# Side-chain swaps in an antibody Fv against an Arthrobacter HPt domain-containing protein

Target, an HPt domain-containing protein from Arthrobacter: MIAVFDVAVFDRLIDDLDSRVIALNFLRDFTEMLDDRMNAIEQALKAESFDESLRSLHSLRASAAMIGARQLDASTTLALETKHFEATAIGPLVRKLQGQADLFRTASARIATLDDSVEHHANARRRA

Starting Fv: VH: QVQLQESGPGLVAPSQSLSITCTVSGFSFPDHSDNWVRQPPGKGLEWLGMIDDLAVVSYNSALKSRLSISKDNSKSQVFLKMNSLHTDDTARYYCARAELEVIVYWGQGTTLTVSS VL: DIVLTQSPASLSASVGETVTITCRASGNIKDKLAWYQQKQGKSPQLLVYYASNLEDGVPSRFSGSGSGTQYSLKINSLQPEDFGSYYCQHNEGFYRTFGGGTKLEIK

Here is the predicted structure of the unmutated complex.
């Protein structure tokens, strides 16, 4: 399993924007839009709309690459290399992307709330 | 108890790539990370990078362009890949498990020699 | 890009003495500092976590202290088994750094 999230890519976004707050807003917006983006990809593929399929996959890939969502970047890249989708392949692709989106949502919540108390972690270790 | 075992090639020529596998056994906290650390002969410890339980990765910034860390949860394995090896990469390579962000368990390490 | 500067780089002391090793961080690490002992030919072992918490099984003659950017490891009543190398390591954020190490030799 390759990385769900690469922190160095997100750190580069922080540096480019010169603001952690603005970068965290992009992260939040990306995660909140994931369901809509998956639905757009599914609808475009089922409708056999080549132009809409490319646009929706490219949009997700570009956002994933910018934020550090490695699995989503890789899977959309592979999908864009496929010239023709069999009808039976659309469901599995969308489920794969949705699974990766769920993993990313969980990982990004840890990134967004990284402010763990030393006291909390020390107490948890002593109880172990 | 957590145990870690590194397995690597031992000897590699310059410019080639290193691949090391860490096999992890035993029970650990859910919030964990697996860390790669190296130690050149007679020198100190250098952190290379880590992958956590959610597959979030981070790397030593000086080495980031050459490093890749991944895992296979079904096999309880963590992988380190390092490209473009140089003789200065000669070291003992450890995998180490952190619980609640503190490294607690270390493997024995495996020696990599980069020589022509 | 937190740098840990460890002092001294080497130290000679007699059994029964008290020694102190320091670790200075280039930025605030919020007590997220660990101390490790490495005996020659062995893997490192955790001594202290989160600046001042002694790991189970570590003798009480070891203690850690400090905050912000300045941290110390103290060894009271030095024993023959205490010599080896000592490293500090921070875990602030998503990056980790080791100090340069302190080699403790017994006179």
């Amino acid at each position: 399993m390759i990385a769900v999230f690469d922190v160095a890519v997100f750190d580069r976004l922080i540096d480019d924007l010169d603001s952690r707050v603005i970068a965290l807003n992009f992260l939040r917006d990306f995660t909140e839009m994931l369901d809509d983006r998956m639905n757009a990809i599914e609808q475009a593929l089922k409708a056999e709309s080549f132009d809409e399929s490319l646009r929706s996959l490219h949009s997700l890939r570009a956002s994933a690459a910018m934020i550090g969502a490695r699995q989503l970047d890789a899977s959309t890249t592979l999908a864009l290399e496929t010239k023709h989708f069999e009808a039976t392949a659309i469901g599995p692709l969308v489920r794969k992307l949705q699974g990766q989106a769920d993993l990313f949502r969980t990982a990004s919540a840890r990134i967004a709330t990284l402010d763990d108390s030393v006291e909390h972690h020390a107490n948890a270790r002593r109880r172990a | 108890q957590v145990q870690l075992q590194e397995s690597g090639p031992g000897l590699v020529a310059p410019s080639q790539s290193l691949s090391i596998t860490c096999t992890v056994s035993g029970f650990s906290f859910p919030d964990h990370s697996d860390n790669w650390v190296r130690q050149p002969p007679g020198k100190g410890l250098e952190w290379l990078g880590m992958i956590d339980d959610l597959a979030v990765v981070s790397y030593n910034s000086a080495l980031k362009s050459r490093l890749s860390i991944s895992k296979d949860n079904s096999k309880s394995q963590v992988f380190l890949k390092m490209n473009s090896l140089h003789t200065d990469d000669t070291a003992r390579y450890y995998c180490a498990r952190a619980e609640l962000e503190v490294i607690v368990y270390w493997g024995q390490g495996t020696t990599l020699t980069v020589s022509s | 890009d937190i740098v840990l500067t460890q002092s001294p780089a080497s130290l000679s002391a007699s059994v029964g003495e008290t020694v102190t090793i320091t670790c200075r961080a280039s930025g605030n690490i919020k007590d997220k500092l660990a101390w490790y002992q490495q005996k020659q030919g062995k893997s490192p072992q955790l001594l202290v976590y989160y600046a001042s918490n002694l790991e189970d099984g570590v003798p009480s003659r070891f203690s850690g202290s400090g905050s912000g950017t300045q941290y110390s490891l103290k060894i009271n009543s030095l024993q023959p088994e205490d010599f080896g190398s000592y490293y500090c390591q921070h875990n602030e954020g998503f990056y980790r750094t080791f100090g340069g190490g302190t080699k403790l030799e017994i006179k």

The site comprised the target's N-terminal strand and the helical turns after it, Met1 to Asp11, together with its C-terminal helical stretch, Thr106 to Arg126. Binder residues are labelled heavy or light and numbered sequentially along each chain, and all other residues are the target's. Every structure and binding outcome here was computed, and none came from an assay. Each mutant was compared with the reference, the best design at that point.

## The heavy chain at the N-terminus and Arg110

With heavy Val56 to Ile, in CDR-H2, the binder was predicted to hold the target more avidly than the starting design. Valine had touched only Phe5, whereas isoleucine also reached Ala107, Arg110 and Ile111. The extra methylene probably filled a largely nonpolar gap between strand and helix. Light Lys32 also gained contact with Asp116. This mutant became the reference.

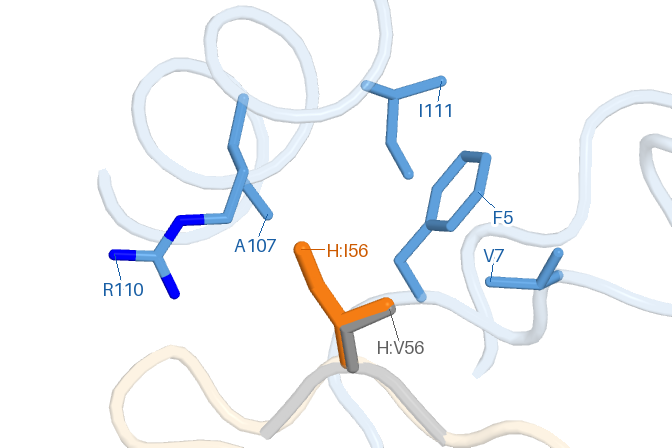
Heavy Val56 to Ile, with the old side chain gray, the new one orange, and target Phe5, Val7, Ala107, Arg110 and Ile111 blue. Throughout, dashed lines are the polar contacts of just the one model drawn; the description keeps to bonds found in a majority of the models.

After heavy Ala55 to Leu, next door, affinity was expected to stay put. Leucine kept alanine's backbone hydrogen bonds to Val4 and Phe5 and added contacts with Met1 and Ala3, while heavy Lys71 stopped resting against Met1. The backbone pairing seemed to matter more than side-chain size. Alanine stayed.

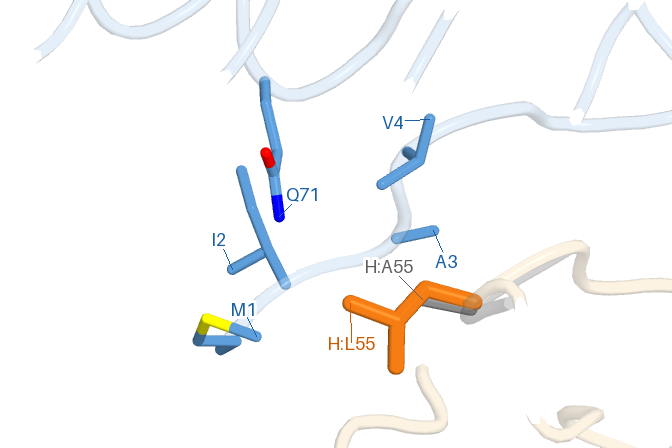
Heavy Ala55 to Leu beside target Met1, Ile2, Ala3 and Val4.

The heavy Asp31 to Pro mutant, in CDR-H1, was modelled as an equivalent binder to the reference. A salt bridge to Arg110 gave way to a glancing contact. Heavy Asp52 and Asp53 also served that arginine, which may have made this bridge dispensable. The swap was not kept.

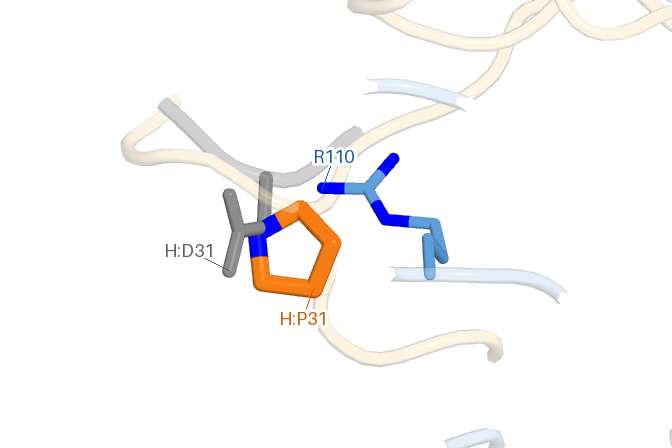
Heavy Asp31 to Pro near target Arg110.

Predicted affinity after heavy Leu54 to Glu, in CDR-H2, stood far below that of the reference. Leucine had lain against Thr106 and Arg110, and the mutant could not be placed reliably. Despite the nearby arginine, this spot probably needed nonpolar cover, and another carboxylate beside heavy Asp52 and Asp53 may have been costly.

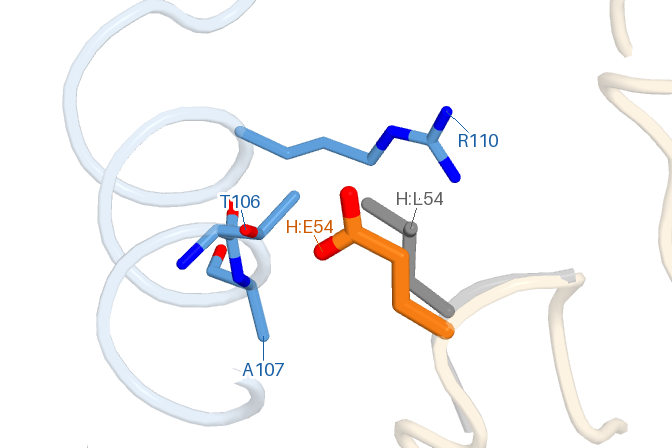
Heavy Leu54 to Glu, laid onto the earlier design's pose, with target Thr106, Ala107 and Arg110.

## CDR-H3 at the C-terminal helix

With heavy Leu100 to Glu, the binder was expected to bind more avidly than the reference. Leucine had touched His121 and Ala124, while glutamate touched Ala122. Light Asp31 and Lys32 lost contact with Val118, and light Lys32 also with Asp116. These contacts did not explain the gain. An acid may have suited the arginine-rich end of the target, although it formed no salt bridge. This mutant became the reference.

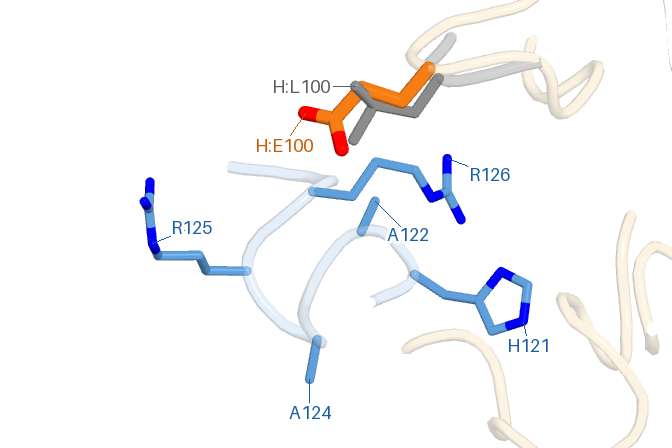
Heavy Leu100 to Glu near target His121, Ala122, Ala124, Arg125 and Arg126.

## CDR-H2 and CDR-L2

After heavy Asp52 to Gly, computed affinity fell sharply. The salt bridge to Arg110 vanished, and glycine made no lasting contact. The binder shifted on the target, and heavy Ser58 left Val7, suggesting that this aspartate helped position the whole loop.

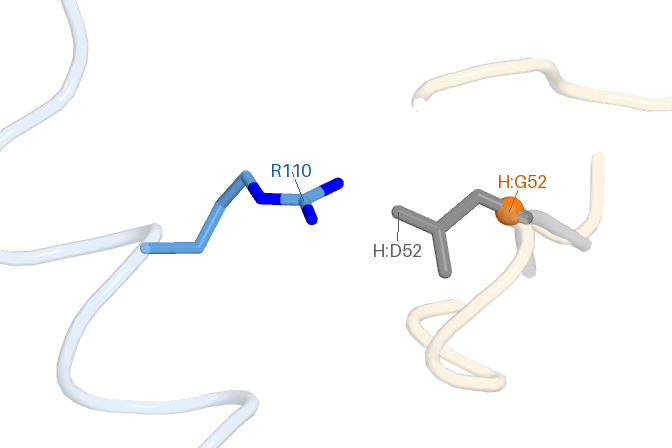
Heavy Asp52 to Gly beside target Arg110.

The light Asp56 to Gly mutant, in CDR-L2, was predicted to be a weaker binder than the reference. Neither residue touched the target consistently, but light Tyr50 lost its contact with Ala122. The cause was unclear and probably indirect, perhaps a looser loop or less negative charge near the basic C-terminus.

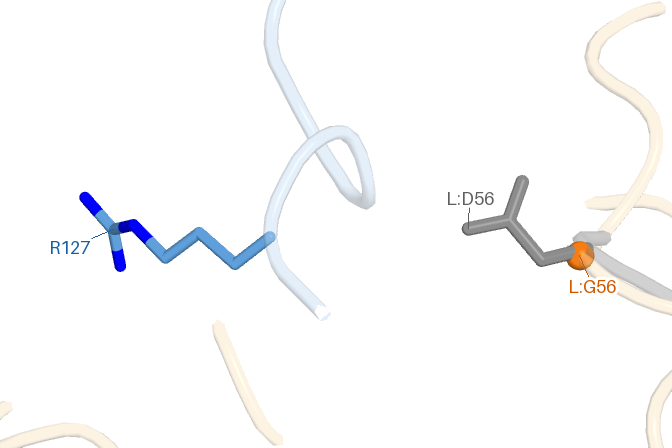
Light Asp56 to Gly, shown with target Arg127.

Modelled affinity after heavy Asp52 to Gln stood far below that of the reference. Glutamine still reached Arg110, but through a hydrogen bond in place of the salt bridge. The amide was both neutral and longer, so either difference could have been responsible.

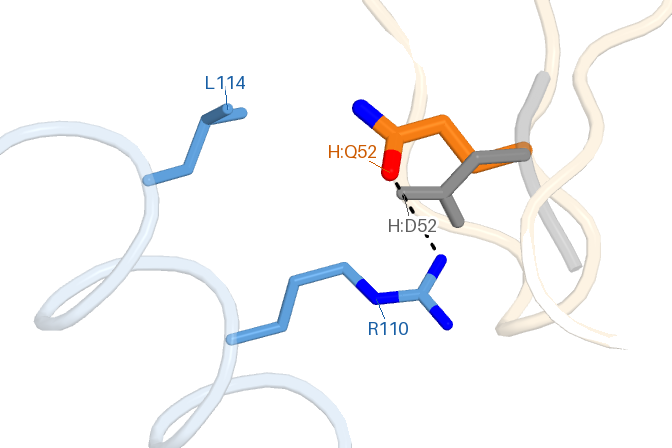
Heavy Asp52 to Gln with target Arg110 and Leu114.

With heavy Val57 to His, in CDR-H2, the binder was expected to bind far less avidly than the reference. Valine had nestled against Ala3 and Asp6 while its backbone hydrogen-bonded to Phe5 and Val7. No dependable arrangement emerged for the mutant. A β-branched valine favors an extended backbone, and the larger, polar ring may have disrupted that pairing.

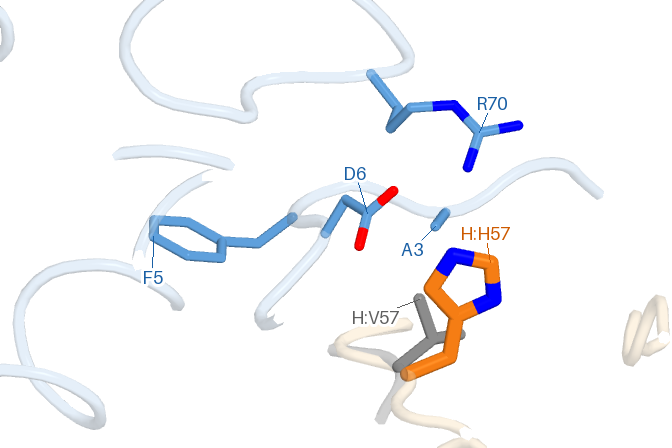
Heavy Val57 to His near target Ala3, Phe5, Asp6 and Arg70.

After heavy Ala55 to Ile, predicted affinity held steady. Isoleucine added contact with Ala3 and kept the backbone bond to Val4, but lost the one to Phe5. Contacts from heavy Val57 to Asp6 and heavy Lys71 to Met1 dropped out, while light Lys30 and Lys32 gained Val118. As with leucine, added bulk brought no evident net benefit, and alanine stayed.

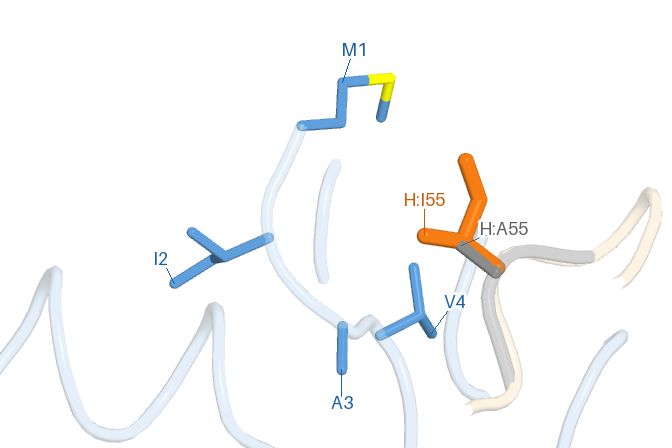
Heavy Ala55 to Ile beside target Met1, Ile2, Ala3 and Val4.

## Heavy-chain loops near the C-terminal arginines

The heavy Val102 to Tyr mutant, in CDR-H3, was computed to be an equivalent binder to the reference. Valine had made no persistent contact, and tyrosine only grazed Arg125, while light Tyr50 lost His121 and Ala122. The position appeared too peripheral for a ring to help, and valine was retained.

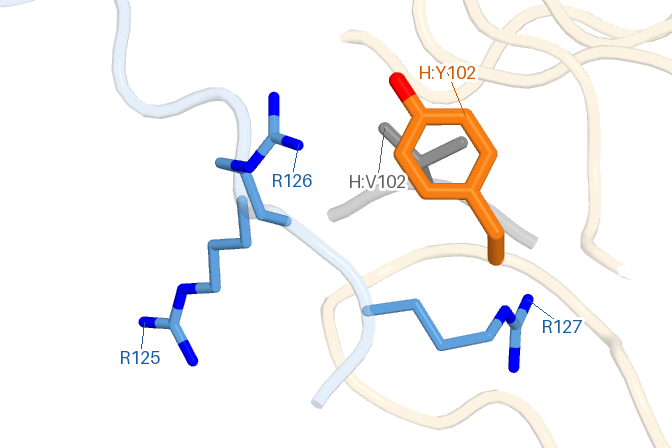
Heavy Val102 to Tyr near target Arg125, Arg126 and Arg127.

Expected affinity after heavy Phe29 to Ser, in CDR-H1, stood level with that of the reference. The ring had leaned on Arg126, whereas serine stayed clear of the target. The bridge from heavy Asp31 to Arg110 also disappeared. Neither contact seemed to contribute much, and the reference was unchanged.

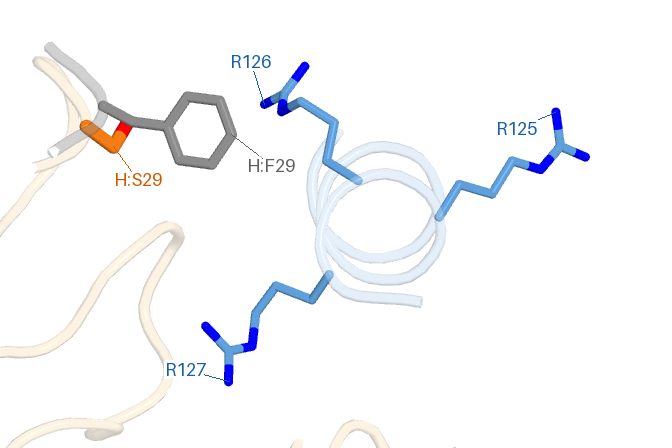
Heavy Phe29 to Ser near target Arg125, Arg126 and Arg127.

## Around Val7 and the arginines

With light Phe94 to Val, in CDR-L3, the binder was predicted to bind less avidly than the reference. Phenylalanine had spanned Val7, Ile111 and Leu114, but valine reached only Val7. Heavy Ser58 and light Tyr95 both lost Val7, and light Tyr50 traded His121 for His120. Valine was probably too small to cover this hydrophobic patch.

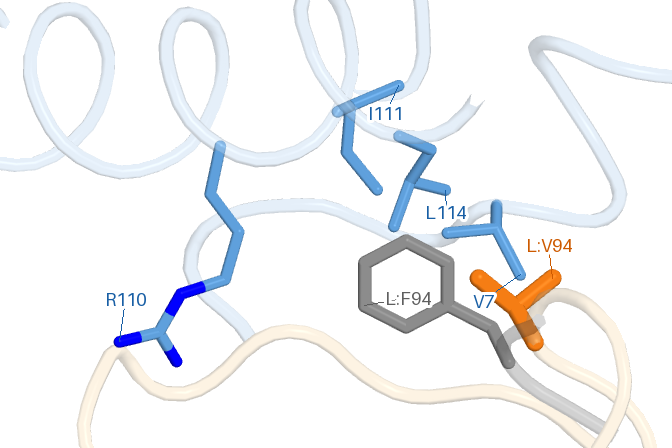
Light Phe94 to Val with target Val7, Arg110, Ile111 and Leu114.

After heavy Phe29 to Asn, modelled affinity stayed where it was. Like serine, asparagine gave up the Arg126 contact, and heavy Asp31 again lost its bridge to Arg110. This supported the view that the ring was optional, though the reference kept it.

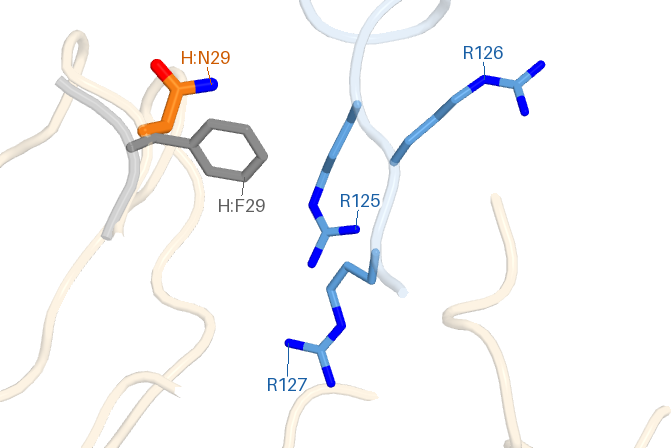
Heavy Phe29 to Asn near target Arg125, Arg126 and Arg127.

The heavy Ser58 to Pro mutant, in CDR-H2, was predicted to be a much weaker binder than the reference. Serine had rested against Val7, and with proline the position of the binder became uncertain. Proline lacks a backbone NH and restricts the chain, so it may have distorted the adjoining strand that paired with the target.

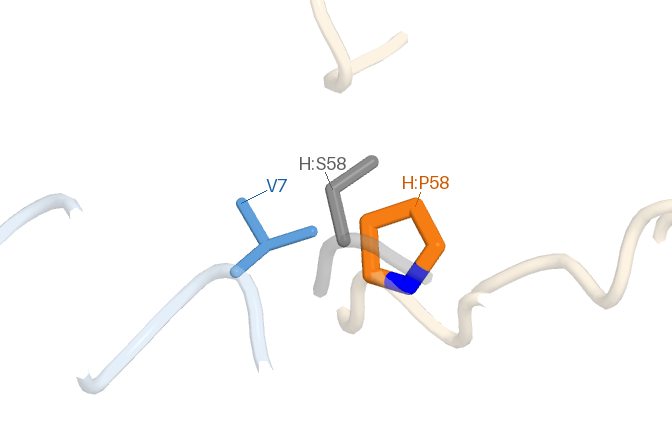
Heavy Ser58 to Pro beside target Val7.

Computed affinity after light Phe94 to Tyr stood above that of the reference. Tyrosine covered the same Val7, Ile111 and Leu114, preserving the aromatic fit. Its hydroxyl made no identified hydrogen bond, so the contacts left the gain unexplained. This mutant became the reference.

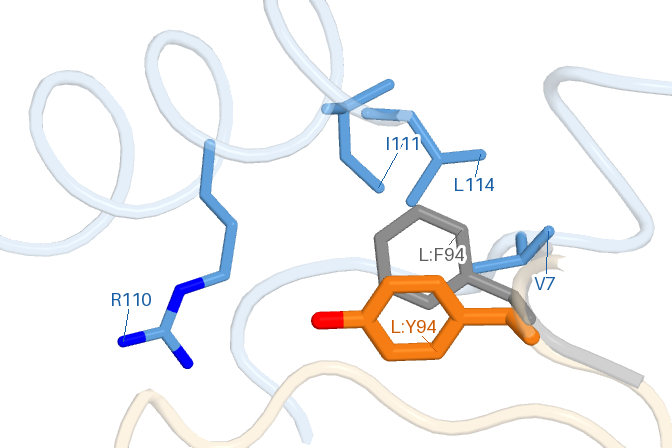
Light Phe94 to Tyr with target Val7, Arg110, Ile111 and Leu114.

With heavy Asp52 to Glu, the binder was expected to bind far less avidly than the reference. The salt bridge to Arg110 survived, and light Tyr49 gained contact with Ala124. Charge alone was evidently insufficient. Taken with glycine and glutamine, this suggested a need for a carboxylate at aspartate's short reach.

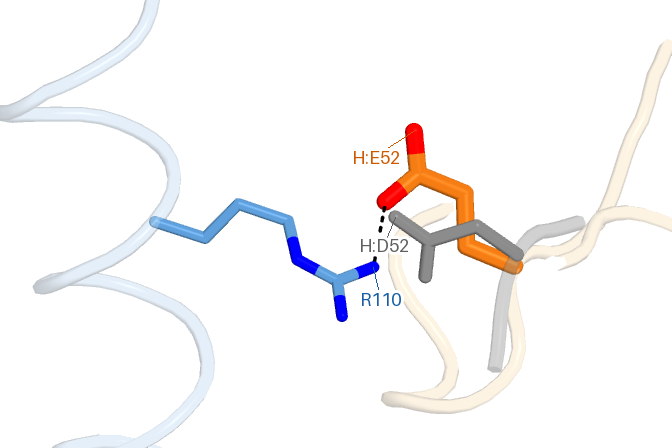
Heavy Asp52 to Glu beside target Arg110.

## The interface as a whole

The best design carried heavy Val56 to Ile, heavy Leu100 to Glu and light Phe94 to Tyr. It was predicted to bind far more strongly than the starting Fv, with a confidently modelled interface.

Final Fv: VH: QVQLQESGPGLVAPSQSLSITCTVSGFSFPDHSDNWVRQPPGKGLEWLGMIDDLAIVSYNSALKSRLSISKDNSKSQVFLKMNSLHTDDTARYYCARAEEEVIVYWGQGTTLTVSS VL: DIVLTQSPASLSASVGETVTITCRASGNIKDKLAWYQQKQGKSPQLLVYYASNLEDGVPSRFSGSGSGTQYSLKINSLQPEDFGSYYCQHNEGYYRTFGGGTKLEIK

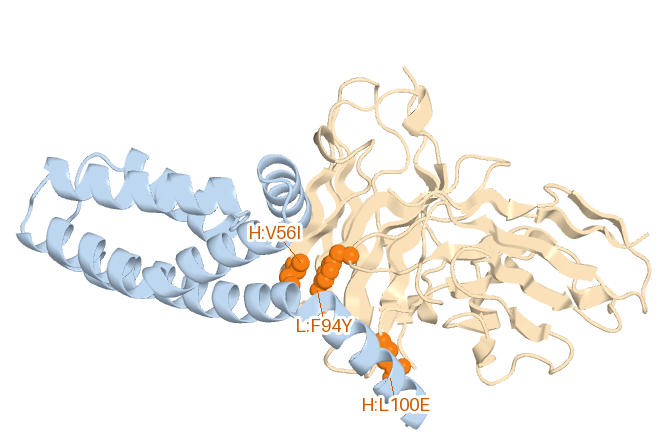
The final complex, with the target pale blue, the binder pale orange, and side chains that differ from the start as orange spheres.

The predictions favored an interface built on CDR-H2, with heavy Ala55 and Val57 pairing their backbones with the target's N-terminal strand. They preferred aspartate at heavy 52 against Arg110, nonpolar leucine at heavy 54, and isoleucine at heavy 56 between Phe5 and the helix. On the light chain they favored an aromatic ring at 94, best of all tyrosine, over Val7, Ile111 and Leu114. Toward the basic C-terminus, they preferred glutamate to leucine at heavy 100 and aspartate to glycine at light 56.

The swaps tried at heavy 29, 31, 55 and 102 made little predicted difference. Those to avoid, by the same predictions, were glycine, glutamine or even glutamate at heavy 52, an acid at heavy 54, histidine at heavy 57, proline at heavy 58, and a small side chain at light 94.